Student: The target is a DUF4124 domain-containing protein from Rhodoferax sp. TS-BS-61-7, possibly just one domain of it.

Target sequence: MQHYDAESMRIQREFGQKLPNPDSTEQKQSWAKSLQSAMALAAKNAEACVAQANKATQPQRMAAQQGCAEQSHRAAEELARRYRGRTLTTAEQAAYRDEETQLLDARQACMVRALQAGKP

Starting minibinder: MEEERLRRRAALDAALVAAIIEIFNSPSKEEAERIYRAAREILREEFGDEGEAEVLERALDRLDRFYDRYSS

A model of the two together, with the target as the first chain:
Amino acid sequence: MQHYDAESMRIQREFGQKLPNPDSTEQKQSWAKSLQSAMALAAKNAEACVAQANKATQPQRMAAQQGCAEQSHRAAEELARRYRGRTLTTAEQAAYRDEETQLLDARQACMVRALQAGKP
Amino acid sequence: MEEERLRRRAALDAALVAAIIEIFNSPSKEEAERIYRAAREILREEFGDEGEAEVLERALDRLDRFYDRYSS
């Protein structure tokens, strides 16, 4: 992402500093075509780089998702056991929902940590 | 997610470049100004909803700097 942003800004700055002759339709068309081609190439190169990086980390991401899901499932089973077979008060129902929300947040944080560790 | 963010950044840059080209190729200063103001509104409308407000503001700054040079 940072390489794309830097390259994109470099291209736009370079072309903005070297405007063609405004009286020449040919020069204006050539300038516009070159600018659009350079931007398209920068985007294509960035897409290829992201795709290769995603491919290189895919097994790690899948393992992390599975590990985070297993941890979350185990915690959810423990939570359900604490309240199983009980008639819950309004306060207990709210506490149960709060704990469920905490488990979802923890799973998401688990995924973020795993993806950060997988980055070069 | 990174692919989606890249796609949105590239779409924003494509819209900005298209606006710059249209301004530069306009038949008059009056038409260039109308295109410039319309482009600012369109960019804000299409790209202003996300948590990437800083990216949009940098793109608008680039458009503004181009227009200042063009109109001077």

All structures and changes in binding here are computer predictions, with no laboratory measurement behind them.

What do E2Y and N25Y do in the first round?

Tutor: They make binding less likely, by the model. Both put tyrosines on the binder's first helix, but neither this variant nor the start is placed reliably on the target, so contacts cannot explain the result.

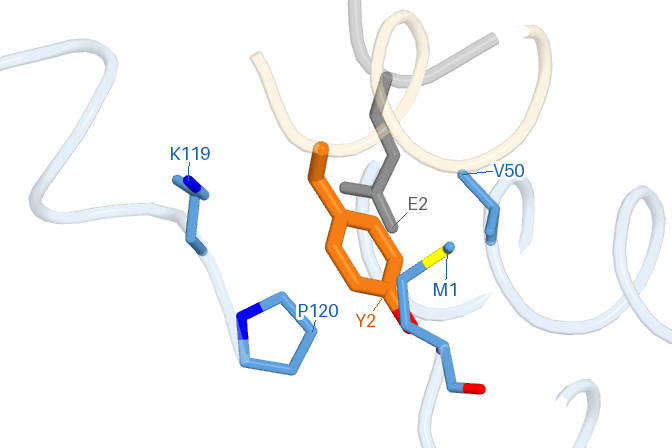
E2Y near target Met1, Val50, Lys119 and Pro120, with the old side chain gray, the new one orange and target residues blue. Only one of the repeated predictions is pictured each time, with dashes for its possible hydrogen bonds; only those that persist from model to model count as bonds in the text.

Student: What about D13A with R69D?

Tutor: This pair is also predicted to be less likely to bind. It removes a negative charge from the first helix and reverses a positive one on the third, and the placement stays uncertain.

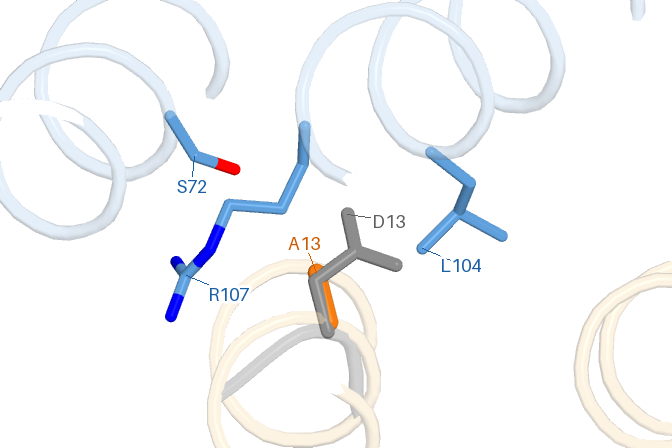
D13A near target Ser72, Leu104 and Arg107, with the old binder laid onto the new pose.

Student: And R65E?

Tutor: The modelled chance of binding hardly moves. The new glutamate, on the third helix, makes no consistent contact with the target, and we keep the starting design.

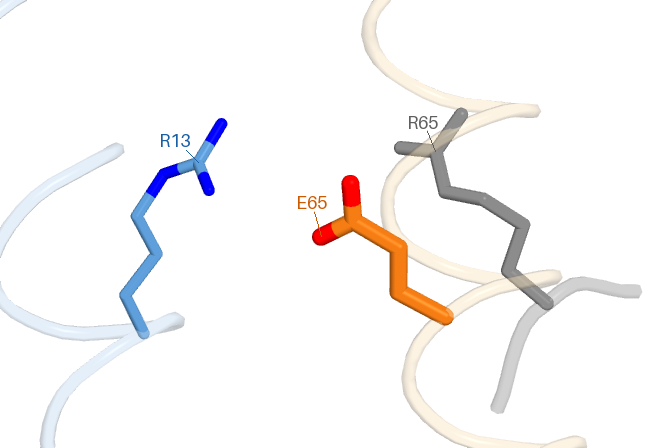
R65E beside target Arg13.

Student: How do L6A and R69H fare?

Tutor: The model finds them less likely to bind. Both shorten side chains, but with no dependable pose before or after, the cause is unclear.

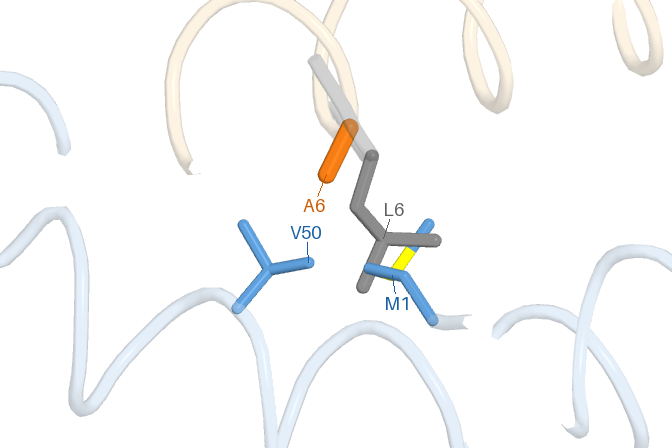
L6A near target Met1 and Val50, with the old binder laid onto the new pose.

Student: What happens with F24V?

Tutor: Binding becomes more likely, by the model, and this is now the current lead. A definite pose appears, with binder Val24, on the first helix, resting against target Pro20, Lys28 and Trp31. Their rings and the lysine's carbon chain offer a nonpolar surface, which probably accommodates valine better than a bulky phenyl ring.

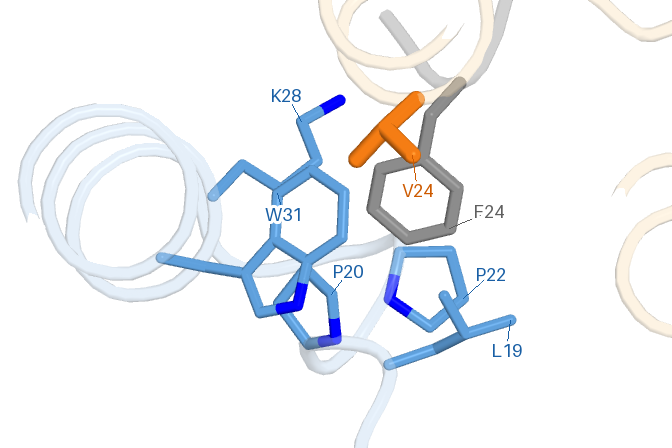
F24V among target Leu19, Pro20, Pro22, Lys28 and Trp31.

Student: Suppose we add V24I and N25S.

Tutor: The prediction is about level, so the lead stands. Binder Ile24 keeps valine's partners and adds a backbone hydrogen bond to target Lys28. Ser25 gives up asparagine's faint contact with target Lys28 and Ala32, and binder Ile21 leaves target Leu35. The site seems to have room for a slightly larger aliphatic group.

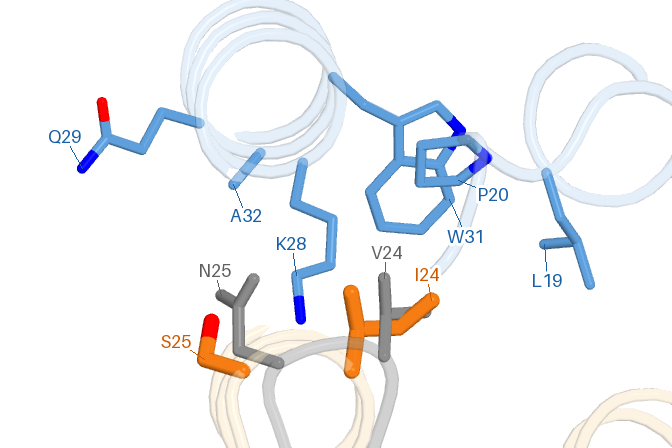
V24I and N25S with target Leu19, Pro20, Lys28, Gln29, Trp31 and Ala32.

Student: What does V17Y do?

Tutor: It makes the design far less likely to bind, by the model. Binder Val17, midway along the first helix, sits against target Gln12, Leu35 and Met39. With tyrosine there is no trustworthy pose, which suggests a space too snug for a large ring.

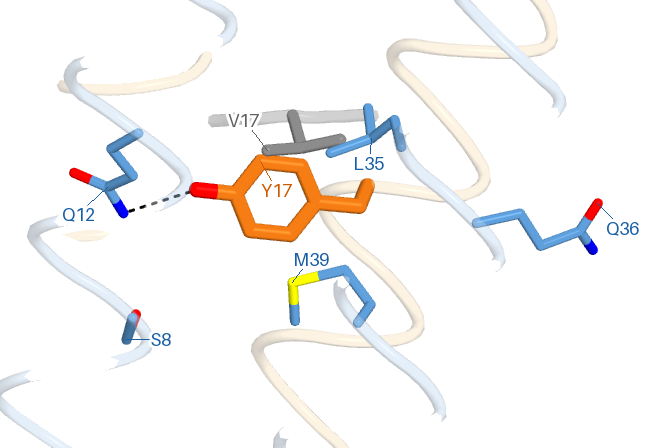
V17Y with target Ser8, Gln12, Leu35, Gln36 and Met39.

Student: And E2Q together with V24L?

Tutor: They leave the predicted likelihood much the same and are not kept. Binder Leu24 still meets target Pro20 and Trp31, and its backbone hydrogen-bonds to Lys28. Gln2 lies against target Val50, whereas glutamate only grazed Met1. Binder Arg62 and Arg69 gain contact with target Gln12 and Leu19, while Val17 and Ile21 lose target Met39 and Leu35, so the changes may cancel.

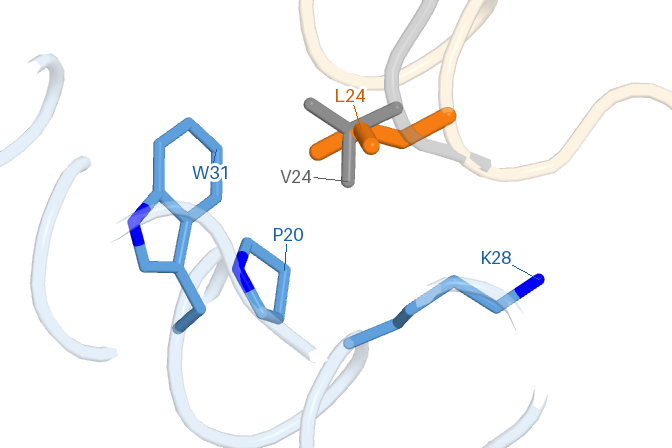
V24L against target Pro20, Lys28 and Trp31.

Student: What about E45R, on the second helix?

Tutor: The model sees no real difference, and the lead stays. Neither side chain holds any contact with the target, which probably explains why the charge reversal matters so little.

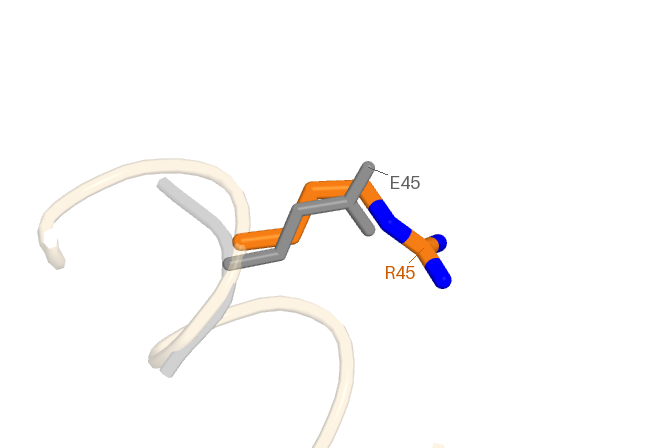
E45R, with no target residue close enough to draw.

Student: How does E2Y do when paired with L6E?

Tutor: Binding is far less likely, by the model. In the lead, binder Leu6 nestles among target Met1, Tyr4, Ala46 and Glu47, while Glu2 just brushes Met1. The variant has no settled pose. A carboxylate in that largely nonpolar spot, next to target Glu47, is a plausible cause, though Tyr2 may contribute.

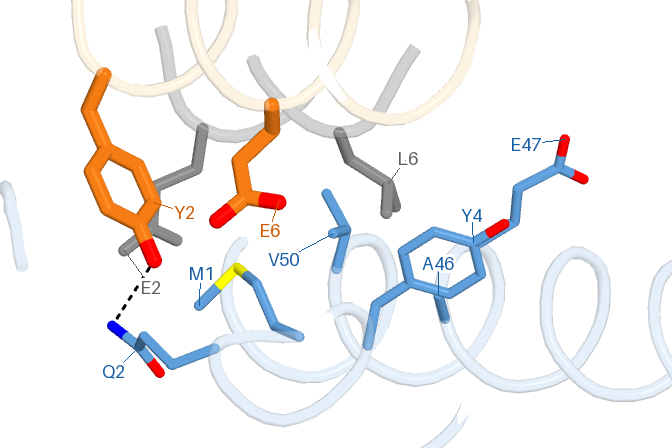
L6E and E2Y with target Met1, Gln2, Tyr4, Ala46, Glu47 and Val50.

Student: And V24P with A59V?

Tutor: The predicted chance of binding drops sharply, and the pose becomes uncertain. Proline lacks the backbone NH that a helix uses, so it may distort the turn facing target Pro20, Lys28 and Trp31. Binder Ala59, on the third helix, has no lasting target contact, but valine there could disturb the binder's own fold.

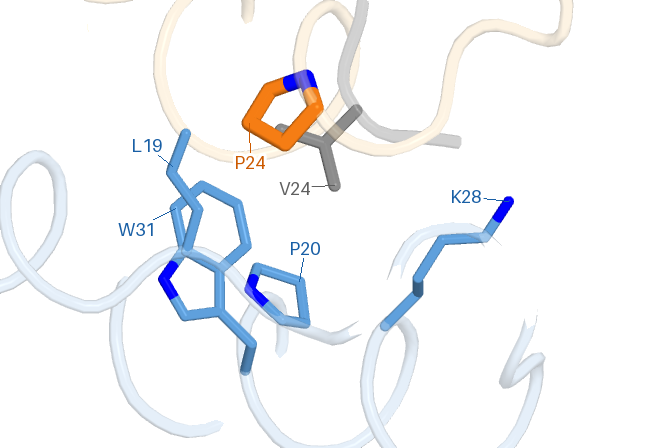
V24P near target Leu19, Pro20, Lys28 and Trp31, with the variant laid onto the earlier design's pose.

Student: What if E2Y comes with L6P?

Tutor: That design is much less likely to bind, by the model, and cannot be placed with confidence. Proline removes the leucine that fills the patch around target Tyr4 and Ala46, and may bend the helix. Since Tyr2 is present again, position 6 cannot take all the blame.

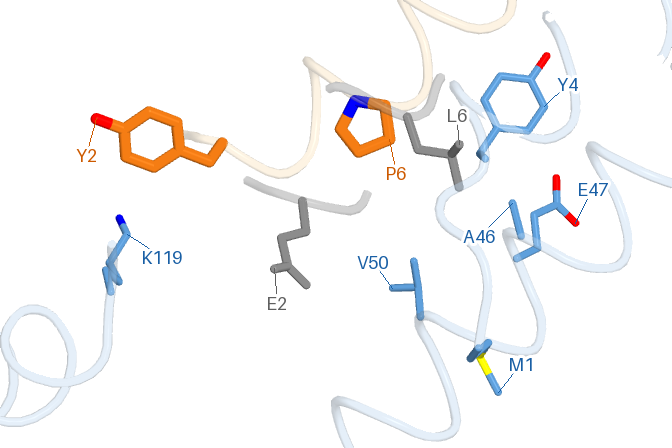
L6P and E2Y with target Met1, Tyr4, Ala46, Glu47, Val50 and Lys119.

Student: What does V24S do alone?

Tutor: By the model, it makes binding far less likely. The defined pose goes, presumably because small, polar serine cannot cover target Pro20 and Trp31. Together with phenylalanine, valine, isoleucine and leucine, this points to a need for a medium aliphatic side chain at binder position 24.

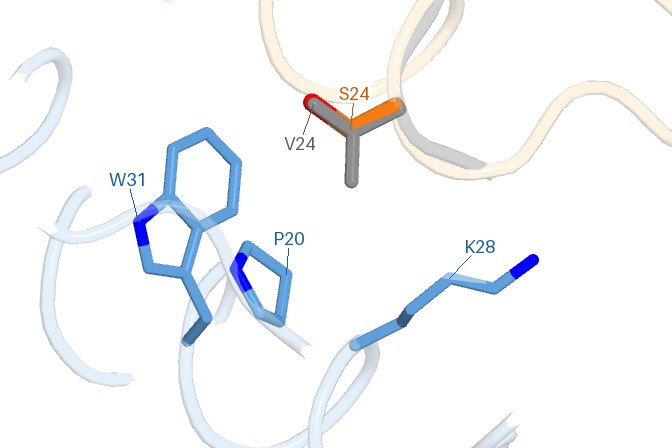
V24S near target Pro20, Lys28 and Trp31, with the variant laid onto the earlier design's pose.

Student: And I20M, on the first helix?

Tutor: This mutation is predicted to make binding more likely and joins the current lead. Binder Ile20 lay against target Trp31, whereas Met20 only skims Trp31 and Gln12, so its own contacts don't explain the gain. Elsewhere, binder Asp13 gains a hydrogen bond to target Gln12 and Phe66 settles on target Gly16 and Trp31, although Ile21 loses target Leu35. Flexible methionine may let the helices seat differently.

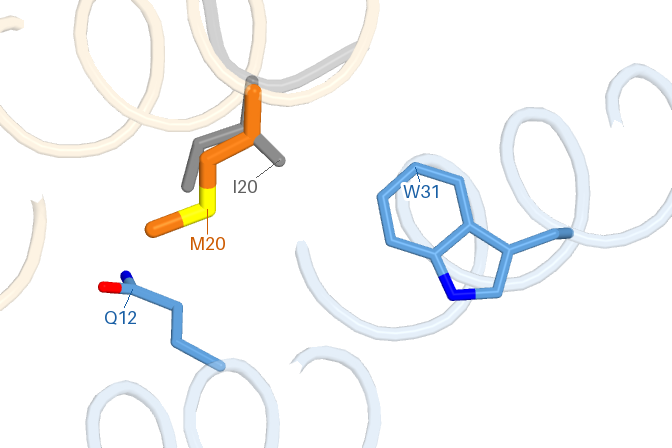
I20M beside target Gln12 and Trp31.

Student: What comes of E2Q with D13W?

Tutor: Binding is about as likely as before, by the model, so neither is kept. Binder Asp13 hydrogen-bonds to target Tyr4, Ser8 and Gln12 and touches Met39. Tryptophan trades those bonds for broad packing over the same residues plus Asp5 and Met9, and a hydrogen bond to Asp5. Gln2 only grazes target Val50 and Asn54, where glutamate lay on Met1 and Val50. Among other shifts, binder Arg62 loses target Met9 and Gln12. More contact at one position need not improve the whole.

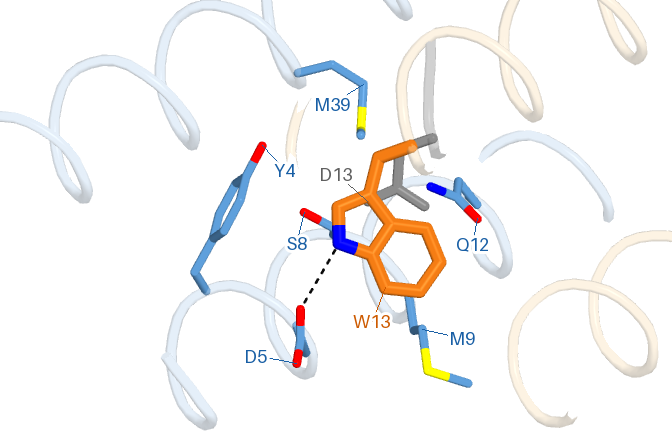
D13W with target Tyr4, Asp5, Ser8, Met9, Gln12 and Met39.

Student: And R62F?

Tutor: The predicted odds are essentially unchanged, and we keep arginine. On the third helix, binder Arg62 touches target Met9 and hydrogen-bonds to Gln12, while phenylalanine simply leans on Gln12. Binder Met20 gains packing with target Trp31, but Arg9 loses target Tyr4 and Asp13 its bond to Ser8. The arginine's hydrogen bond seems dispensable.

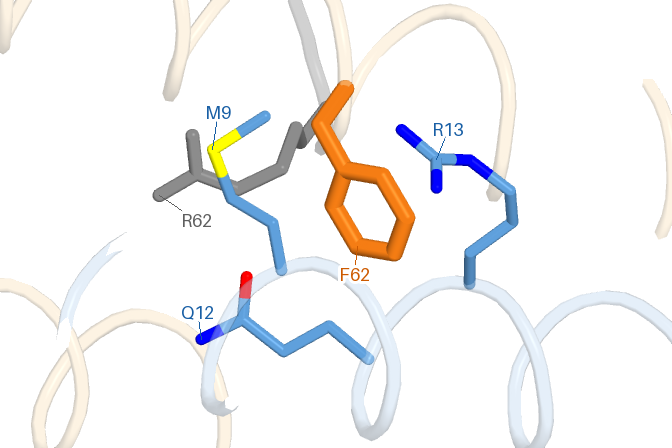
R62F near target Met9, Gln12 and Arg13.

Student: How about R5E and A10I?

Tutor: The model rates this pair more likely to bind, and it becomes the current lead. Binder Ala10 scarcely reached target Tyr4, but Ile10 fits against Tyr4, Ala43 and Glu47, plausibly filling a gap beside binder Leu6. Glu5 touches target Met1 as arginine did, and binder Glu3 loses a hydrogen bond to target Asn54. Isoleucine looks the likelier source of the gain, but no round separates the two.

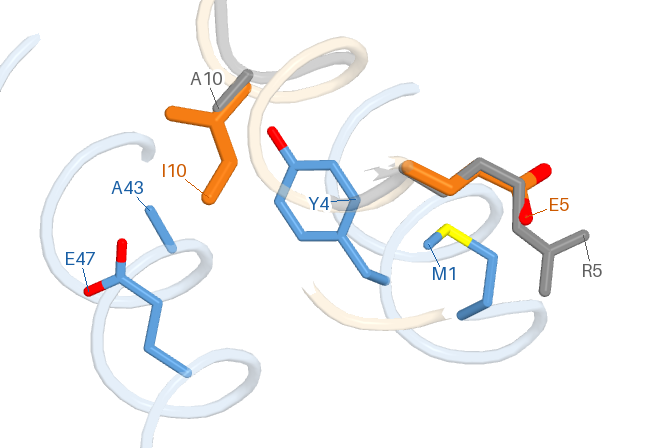
A10I and R5E with target Met1, Tyr4, Ala43 and Glu47.

Student: What do E3N and M20L do?

Tutor: They make binding less likely, by the model, and are dropped. Binder Asn3 touches target Val50 as glutamate did. Leu20 keeps methionine's light contact with target Trp31 but no longer reaches Gln12. Such small differences do not clearly explain the decline.

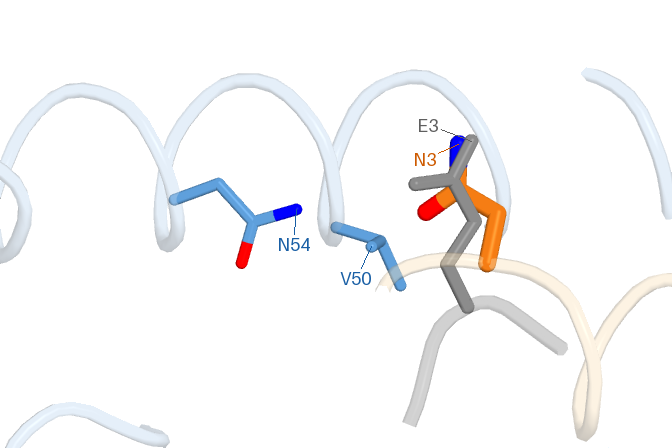
E3N beside target Val50 and Asn54.

Student: And D13N with N25F?

Tutor: Binding is predicted to be more likely, so both enter the current lead. Binder Asn13 keeps the hydrogen bonds to target Tyr4, Ser8 and Gln12 and the contact with Met39, while shedding a negative charge near target Asp5. Phe25 lies along target Lys28 and Gln29, where asparagine only brushed Lys28, and binder Glu3 regains its bond to target Asn54. Either the neutral amide or the added packing could be responsible.

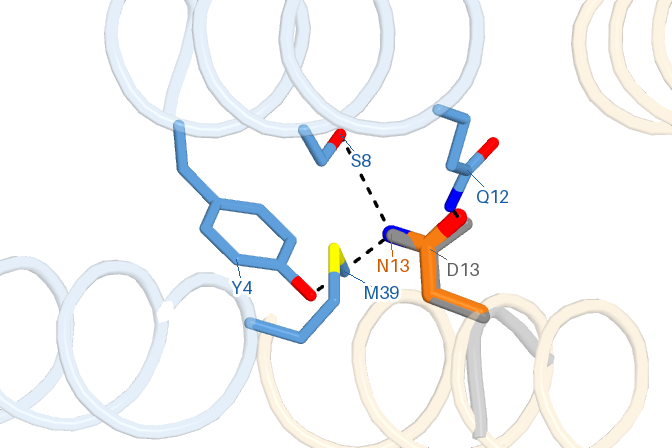
D13N with target Tyr4, Ser8, Gln12 and Met39.

Student: Which design comes out best overall?

Tutor: That one, carrying R5E, A10I, D13N, I20M, F24V and N25F. By the model it is far more likely to bind than the start, and its interface is predicted with confidence.

Final sequence: MEEEELRRRIALNAALVAAMIEIVFSPSKEEAERIYRAAREILREEFGDEGEAEVLERALDRLDRFYDRYSS

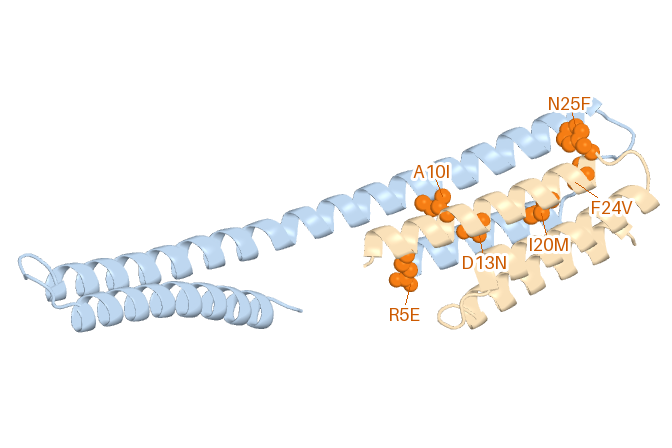
The whole final complex, with the target pale blue, the binder pale orange and side chains that differ from the start as orange spheres.

Student: So what does this target want from a binder?

Tutor: The predictions favor a long helix with a mostly nonpolar face. At one end, binder Leu6 and Ile10 cover the patch around target Tyr4, Ala43, Ala46 and Glu47, flanked by Glu3 hydrogen-bonding to target Asn54 and Arg9 forming a salt bridge with target Asp5. In the middle, Asn13 suits the polar groups of target Tyr4, Ser8 and Gln12, though a design with tryptophan holds its own. Compact Val17 meets target Leu35 and Met39, methionine is favored at 20, and Ile21 meets target Ala32 and Gln36.

At the other end, position 24 needs a medium aliphatic side chain for target Pro20, Lys28 and Trp31, with room for phenylalanine next door at 25. The third helix lends support, with Arg62 reaching target Met9 and Gln12, and Phe66 resting on Gly16, Leu19 and Trp31.

The predictions argue against tyrosine at binder position 17 and phenylalanine or serine at 24. They also disfavor glutamate at 6 and proline at 6 or 24, although those appear only alongside other mutations.